Q: The target is the bacterial ribosomal silencing factor RsfS.

Target sequence: MEGAILARRIVDLLADRQAEDILLLDIGKVTLFADYFVIASAETTRQMRALCDALDSELAKDGITPYGREGEPDSGWILLDLGDVIVHIFAPDERNFYDLEGLYRAATPVVRIQ

Starting antibody Fv, numbered sequentially along each chain: VH: EVQLQQSGAELVRPGASVKLSCTASGFTLTDYYLHWVKQRPEQGLEWIGRIYPRKGITEYDPSFQGKATITADTSSNTAYLELSSLTSEDTAVYYCTRLNIALAGAADYWGQGTSVTVSS VL: DIQMTQSPASLSASVGETVTITCRASGNISFNRAWYQQKQGKSPQLLVYNSNYLADGVPSRFSGSGSGTQYSLKINSLQPEDFGSYYCQHVGFKPPFTFGGGTKLEVK

A model of the two together, with the target as the first chain:
């Protein structure tokens, strides 16, 4: 599955599961390690766990196994490495604190769903 | 043309404090995380912590909590490492490095190092 | 916290030999590996980032590989300038950014 198609499917899944402030960034011109970031917020640990479970289930249907995963739902930041696509799910405070959007401000926003 | 220029060697007494500087040229500190790394004589590299100068945010390895304080002055494009309550275990070379987000967070530029010697 | 176990701690080799240095993480950090070279009395320099990309100016005799918890740096046909110390590091987005214990590569 091409990275752009995978990234947009993840955006749709997160939106369907009511993740907040979903941002798809094209980072391919800024980095060599991936093509897209998908960044979203989850208000509670329970929601973050539910989003991670939904992602795992949906990716399994396509035979996609993540290359790696960092963080736990109670840490406020989950990172899912899908190769060309890196998914970041934050608690709101952690999203402001780490400011990945500011660090990658030269990247091109593709989709934003509030 | 990217450079990290560090302050000169320090000879200090136990119990004192020292403040080391790292001045960036060829890039703006507020655009990057800047890291500090310790290397004791004939030993490996130890990550101390980092600063994101744009937001003034710092993070430390737990073993350096209370020992190290990292600050930055964005107007002079300079980061600082302050080490307190010095002991012989603090005798080391201290490096500042730039974390490059385009290289997946690898440290692409290193300062020349500042030698700190704590003598009794 | 992620611990990085690097082996061997020291290695003797002759010019022209091929050597491999390994680094193992205590947890799954399957991307975001860096390798550094440090020559005696000098600052470390980046060799490899994101597991297998060479930094600018690094000769093609260096290569990085691996996935999951285990990564390797391979040096084909050692040159005299390759002797020194080598470090792996966990890099990426979440701290701490731990280094391996280092490998001292000495001439036999």
């Amino acid at each position: 599955m091409e990275g752009a198609i995978l990234a947009r499917r993840i955006v749709d899944l997160l939106a369907d599961r009511q993740a907040e402030d979903i941002l798809l960034l094209d980072i391919g011109k800024v980095t060599l390690f991936a093509d897209y970031f998908v960044i979203a917020s989850a208000e509670t640990t329970r929601q973050m766990r539910a989003l991670c479970d939904a992602l795992d289930s949906e990716l399994a249907k396509d035979g996609i196994t993540p290359y790696g995963r960092e963080g736990e739902p109670d840490s406020g930041w989950i990172l899912l490495d899908l190769g060309d696509v890196i998914v970041h799910i934050f608690a709101p405070d952690e999203r402001n604190f780490y400011d990945l959007e500011g660090l990658y401000r030269a990247a091109t926003p593709v989709v934003r769903i509030q | 043309e990217v450079q990290l220029q560090q302050s000169g060697a320090e000879l200090v007494r136990p119990g004192a404090s020292v403040k080391l500087s790292c001045t960036a040229s060829g890039f703006t500190l507020t655009d990057y995380y800047l890291h500090w790394v310790k290397q004791r004589p004939e030993q490996g590299l130890e990550w101390i912590g980092r600063i994101y100068p744009r937001k003034g945010i710092t993070e430390y390895d737990p073993s350096f909590q209370g020992k190290a304080t990292i600050t930055a002055d964005t107007s002079s494009n300079t980061a600082y490492l302050e080490l307190s309550s010095l002991t012989s275990e603090d005798t080391a070379v201290y490096y500042c490095t730039r974390l490059n987000i385009a290289l997946a967070g690898a440290a692409d530029y290193w300062g020349q190092g500042t030698s700190v010697t704590v003598s009794s | 916290d992620i611990q990085m176990t690097q082996s061997p701690a020291s290695l003797s080799a002759s010019v022209g030999e091929t050597v491999t240095i390994t680094c193992r993480a205590s947890g799954n950090i399957s991307f975001n590996r860096a390798w550094y070279q440090q020559k005696q009395g000098k600052s470390p320099q980046l060799l490899v980032y994101n597991s297998n990309y060479l930094a600018d100016g690094v000769p093609s005799r260096f290569s990085g590989s691996g996935s999951g918890t285990q990564y390797s740096l391979k040096i084909n046909s050692l040159q005299p300038e390759d002797f020194g110390s080598y470090y792996c590091q966990h890099v990426g987005f979440k701290p701490p950014f731990t280094f391996g214990g280092g490998t001292k590569l000495e001439v036999k």

A: Every structure described here, like every gain, loss or unchanged result, is a computational estimate rather than a measurement.

Q: What does heavy-chain Ala104Pro do in the first trial?

A: This CDR-H3 alanine rests against target Phe33. The variant ranks about level with the start, which remains the running best. Proline keeps that contact, and light-chain Tyr49 now meets target Leu32, so either compact nonpolar residue seems acceptable.

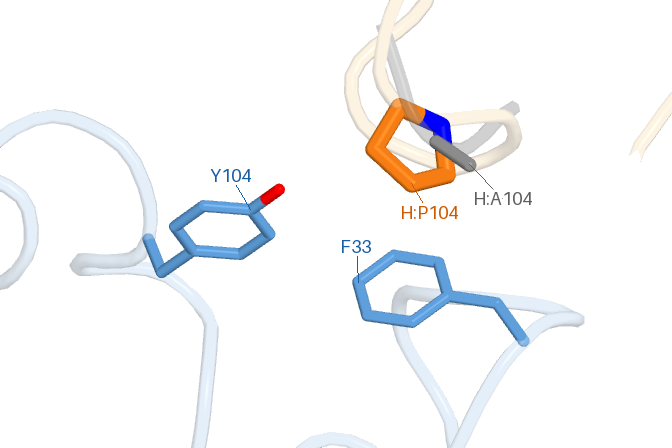
Heavy-chain Ala104Pro beside target Phe33 and Tyr104, with the old side chain gray, the new one orange and target residues blue. Throughout, dashed lines are the polar contacts of just the one model drawn; only those that persist from model to model count as bonds in the text.

Q: What about light-chain Phe31Arg?

A: The CDR-L1 phenylalanine lies against target Leu79 and Asp81. The substitution ranks higher and is carried forward. Arginine forms a salt bridge and a backbone hydrogen bond with Asp81 and leans on target Tyr67. Hydrogen bonds also appear from light-chain Ser30 to target Glu70 and from the heavy-chain Ala102 backbone to target Thr31. A positive charge probably suits this acidic patch better than a hydrophobic ring.

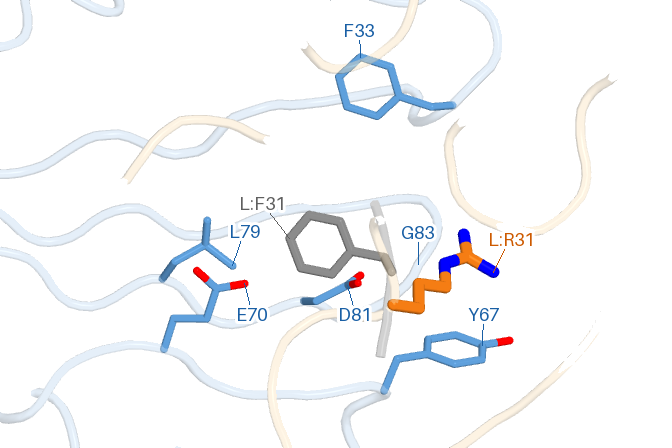
Light-chain Phe31Arg among target residues including Tyr67, Leu79 and Asp81.

Q: How does heavy-chain Leu99Met fare?

A: This CDR-H3 leucine has no consistent contact with RsfS. Methionine is superior by the score and joins the running best. It has no lasting contact either, though light-chain Arg31 gains a hydrogen bond to the target Phe33 backbone. The effect may be indirect; the contacts at the position itself do not explain it.

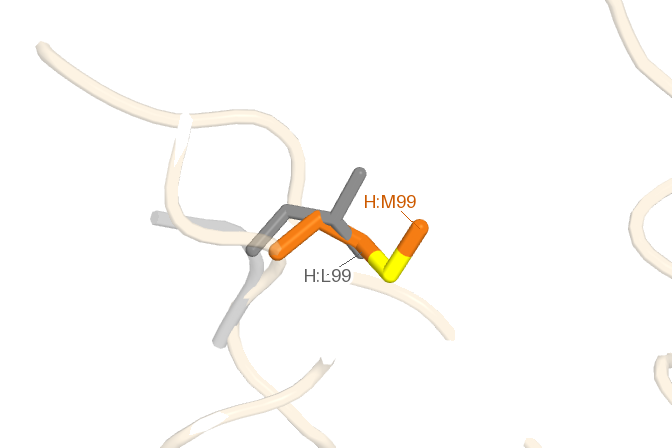
Heavy-chain Leu99Met, with no target residue near enough to draw.

Q: And heavy-chain Asp31Gln?

A: The CDR-H1 aspartate forms a salt bridge with target Arg105. Glutamine ranks far lower, so aspartate stays. The variant cannot be placed reliably on the target, leaving its contacts unknown. Losing the charge pair is a plausible cause.

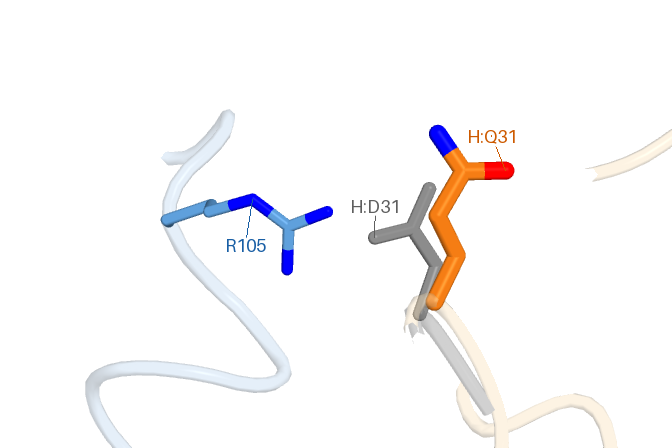
Heavy-chain Asp31Gln overlaid on the earlier design's pose, near target Arg105.

Q: What happens with light-chain Arg31Asn?

A: Arginine pairs with target Asp81, touches Tyr67 and Gly83, and hydrogen-bonds to the Phe33 and Gly83 backbones. Asparagine underperforms in silico and is dropped. It still touches Tyr67 and bonds to Asp81 through its own backbone, but the salt bridge and both other bonds disappear. Taken with phenylalanine, this suggests that charge and reach matter here.

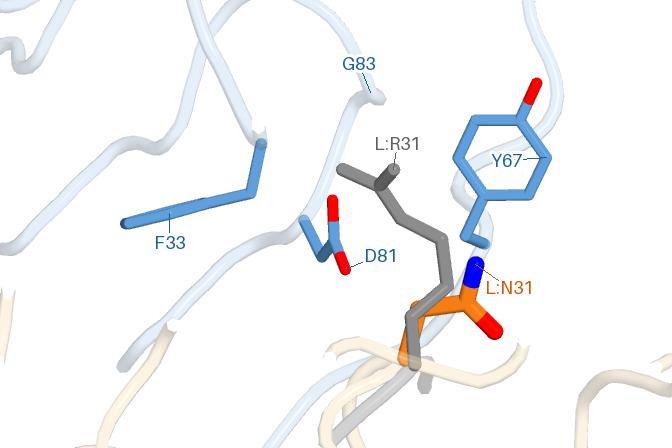
Light-chain Arg31Asn with target Phe33, Tyr67, Asp81 and Gly83.

Q: How does light-chain Asn50Thr compare?

A: This CDR-L2 asparagine sits against target Phe33. The ranking is essentially unchanged, and asparagine stays. Threonine only grazes the ring, so close contact from this position appears dispensable.

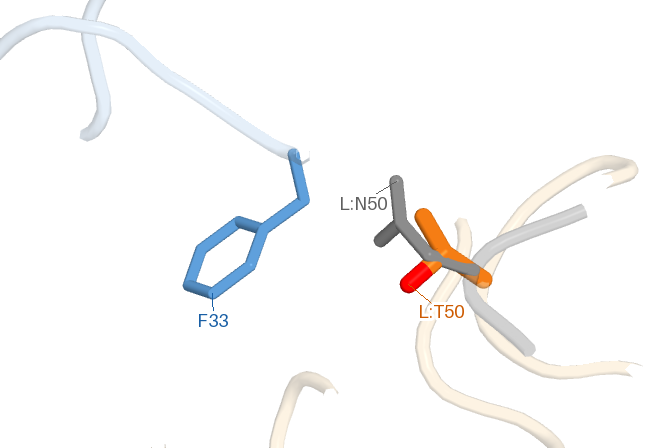
Light-chain Asn50Thr next to target Phe33.

Q: And light-chain Tyr53Asn, in the same loop?

A: Tyrosine covers target Leu32 and Phe33 and hydrogen-bonds to the Leu32 backbone. The variant is comparable by the score, leaving the running best unchanged. Asparagine makes no persistent contact, but light-chain Tyr49 and heavy-chain Leu103 reach Leu32, and heavy-chain Ala102 moves its backbone bond from target Thr31 to Leu32. These contacts may compensate.

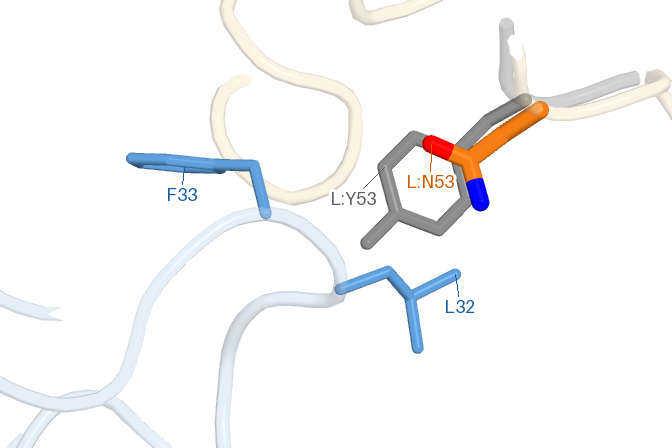
Light-chain Tyr53Asn beside target Leu32 and Phe33.

Q: What comes of light-chain Ser30Val?

A: This CDR-L1 serine nestles against target Tyr67, Gly68 and Asp81, hydrogen-bonding to the aspartate. Valine ranks lower and is not kept. It touches target Glu70, Leu79 and Asp81, with a backbone bond to Glu70, but its side chain cannot hydrogen-bond. Light-chain Arg31 and Tyr53 also lose their bonds to target Phe33 and Leu32, respectively. Extra bulk and the missing Asp81 bond are likely costs.

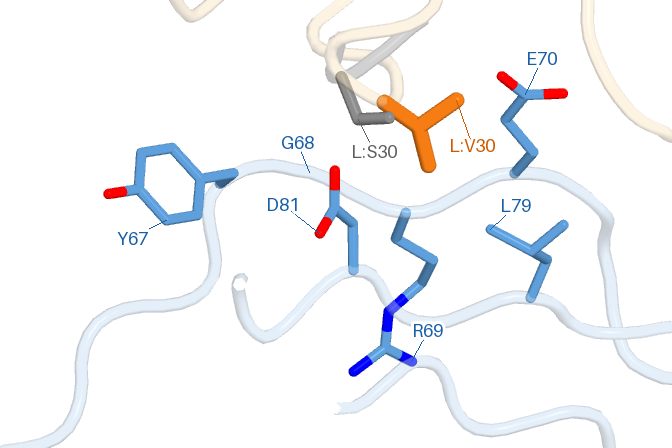
Light-chain Ser30Val with target Tyr67 through Glu70, Leu79 and Asp81.

Q: What about its neighbor, with light-chain Ile29His?

A: Isoleucine only brushes target Glu70. Histidine is inferior by the score, so isoleucine remains. The new ring sits more fully against Glu70, while light-chain Arg31 loses its bond to the target Phe33 backbone. The closer contact may come at the expense of the loop's fit.

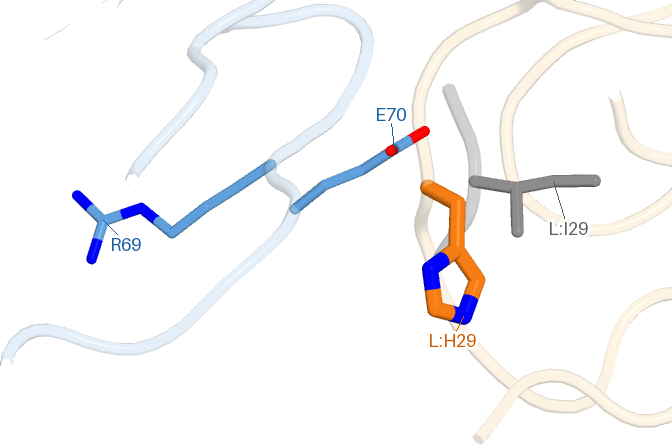
Light-chain Ile29His near target Arg69 and Glu70.

Q: How does the light-chain Phe93Tyr trial turn out?

A: This CDR-L3 phenylalanine lies among target Phe33, Phe37, Trp77, Leu79, His88, Leu100 and Tyr104. Tyrosine ranks far higher and enters the running best. Of those partners it keeps only Trp77 and Leu79, adding Glu70, Gly71 and a hydrogen bond to the Trp77 backbone.

Light-chain His90 now touches target Glu70, and light-chain Lys94 reaches target Tyr98 and bonds to the Ser75 backbone, although light-chain Ser30 loses its packing against target Asp81. The hydroxyl probably favors a ring position where it finds a polar partner, helping the surrounding loop settle.

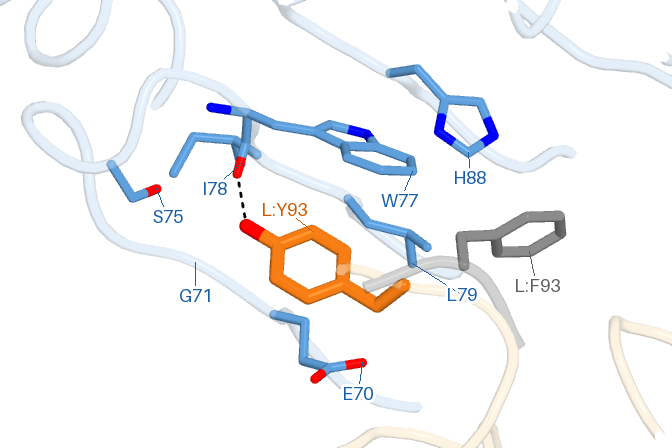
Light-chain Phe93Tyr among target residues including Glu70, Gly71, Trp77 and Leu79.

Q: What does heavy-chain Lys55Asn do?

A: The CDR-H2 lysine hydrogen-bonds to the backbone and side chain of target Asn96 and lies along Asp99. Asparagine underperforms by a wide margin in silico and is discarded. It merely skims target Asn96 and Phe97, though heavy-chain Tyr33 gains a bond to the target Tyr98 backbone. Asparagine seems too short to preserve lysine's bonds, and losing positive charge near Asp99 may also hurt.

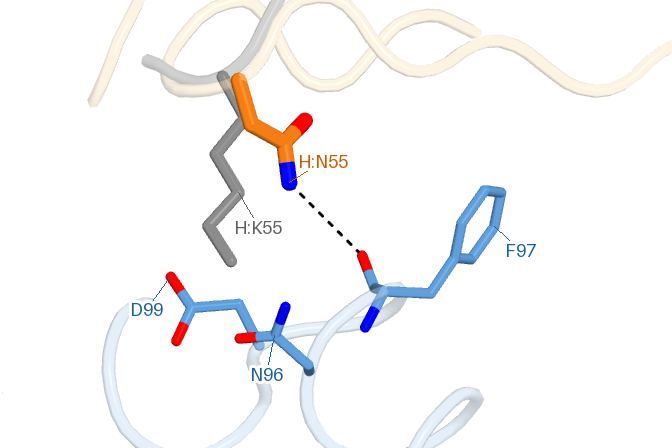
Heavy-chain Lys55Asn with target Asn96, Phe97 and Asp99.

Q: And light-chain Ser30Asn?

A: In the running best, serine touches target Gly68 and hydrogen-bonds to Asp81. Asparagine is far inferior by the score, so serine stays. The amide bonds to the target Gly68 and Arg69 backbones but only touches Asp81. Light-chain Ile29, His90 and Tyr93 all stop packing against target Glu70, while Tyr93 picks up target His88, Leu100 and Tyr104. The larger side chain apparently disturbs both CDR-L1 and CDR-L3.

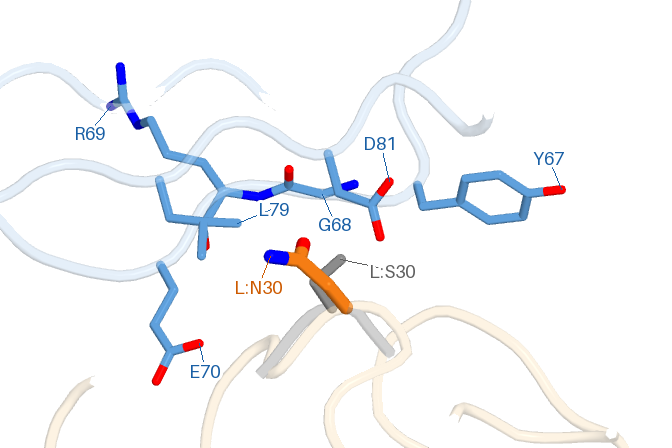
Light-chain Ser30Asn with target Tyr67 through Glu70, Leu79 and Asp81.

Q: Where does heavy-chain Arg54Gly land?

A: This CDR-H2 arginine sits near target Arg105, another positive charge. Glycine ranks about the same and is not adopted. It has no regular target partner, and heavy-chain Tyr52 loses its hydrogen bond and packing with target Asp99. That loss may cancel any relief from repulsion.

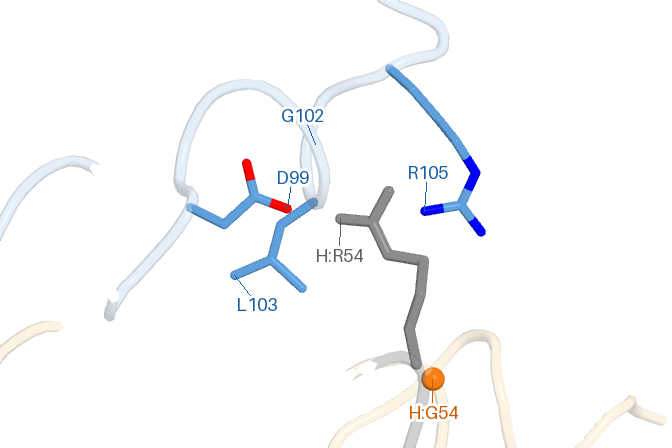
Heavy-chain Arg54Gly near target Asp99, Gly102, Leu103 and Arg105.

Q: What happens with light-chain Ser30Thr?

A: Serine again starts against target Gly68, bonded to Asp81. Threonine ranks far lower and is set aside. It contacts target Arg69, Glu70 and Asp81, but its hydrogen bonds go to Glu70. A hydroxyl alone thus seems insufficient. Valine, asparagine and threonine are all larger than serine and all lose the Asp81 bond, suggesting a tight geometric requirement.

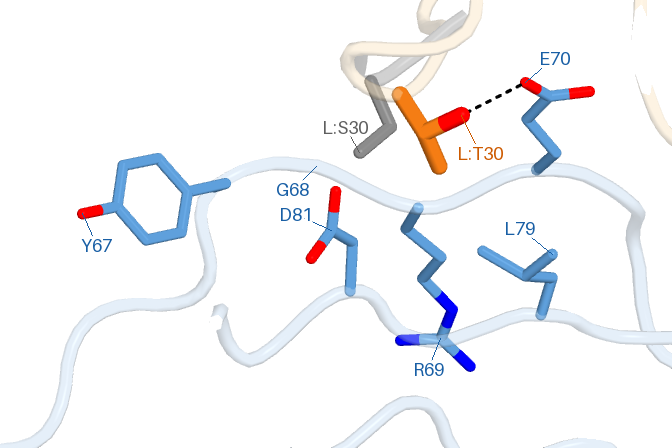
Light-chain Ser30Thr with target Tyr67 through Glu70, Leu79 and Asp81.

Q: How does light-chain Asn32Arg fare?

A: This CDR-L1 asparagine hydrogen-bonds to target Glu70. Arginine greatly underperforms the running best in silico and is rejected. Despite its complementary charge, it finds no stable partner on RsfS. Light-chain Ile29 loses target Glu70 and light-chain Ser30 loses target Gly68 and Asp81, while light-chain Tyr93 gains target His88. Arginine is probably too long to fit without displacing the loop.

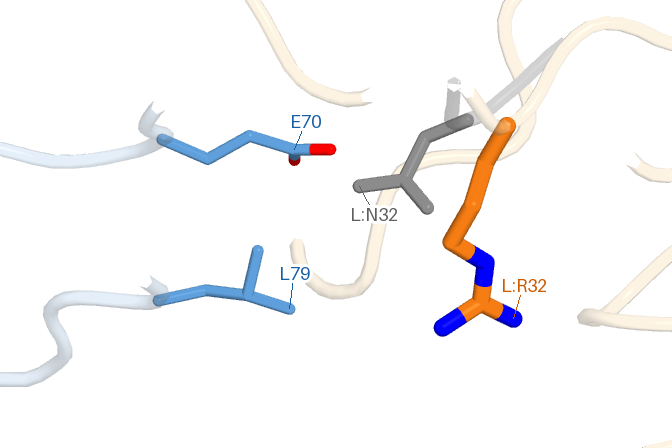
Light-chain Asn32Arg beside target Glu70 and Leu79.

Q: Which design ranks highest overall?

A: The one combining light-chain Phe31Arg/Phe93Tyr with heavy-chain Leu99Met. It ranks far higher than the start, and its interface is predicted with confidence.

Its sequence: VH: EVQLQQSGAELVRPGASVKLSCTASGFTLTDYYLHWVKQRPEQGLEWIGRIYPRKGITEYDPSFQGKATITADTSSNTAYLELSSLTSEDTAVYYCTRMNIALAGAADYWGQGTSVTVSS VL: DIQMTQSPASLSASVGETVTITCRASGNISRNRAWYQQKQGKSPQLLVYNSNYLADGVPSRFSGSGSGTQYSLKINSLQPEDFGSYYCQHVGYKPPFTFGGGTKLEVK

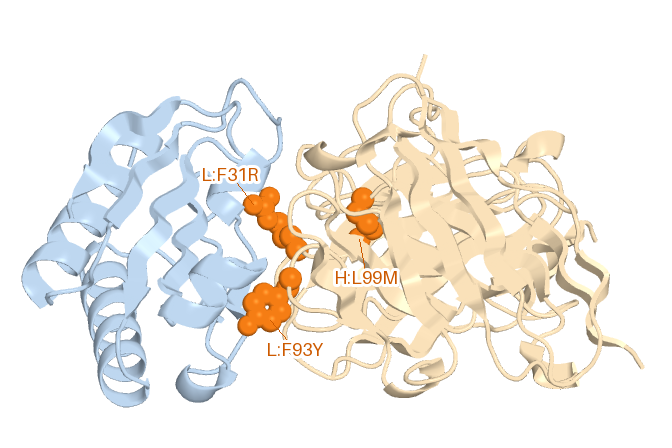
The whole final complex, with RsfS pale blue, the antibody pale orange and side chains that differ from the start as orange spheres.

Q: What does this target want from a binder?

A: The predictions favor closely fitted polar contacts along the target's strands. On the light chain, that means a long, positive Arg31 and a small Ser30 at target Asp81, a compact Asn32 at target Glu70, and Tyr93 offering both a ring and a hydrogen bond to target Trp77.

On the heavy chain, they favor acidic Asp31 opposite target Arg105, long Lys55 reaching target Asn96, and, for unclear reasons, Met99. Heavy-chain positions 54 and 104 and light-chain positions 50 and 53 tolerate the substitutions tried.

They argue against enlarging light-chain Ser30 or Asn32, placing histidine at light-chain position 29, or exchanging the charged residues that face target Asp81, Asn96 and Arg105 for neutral amides.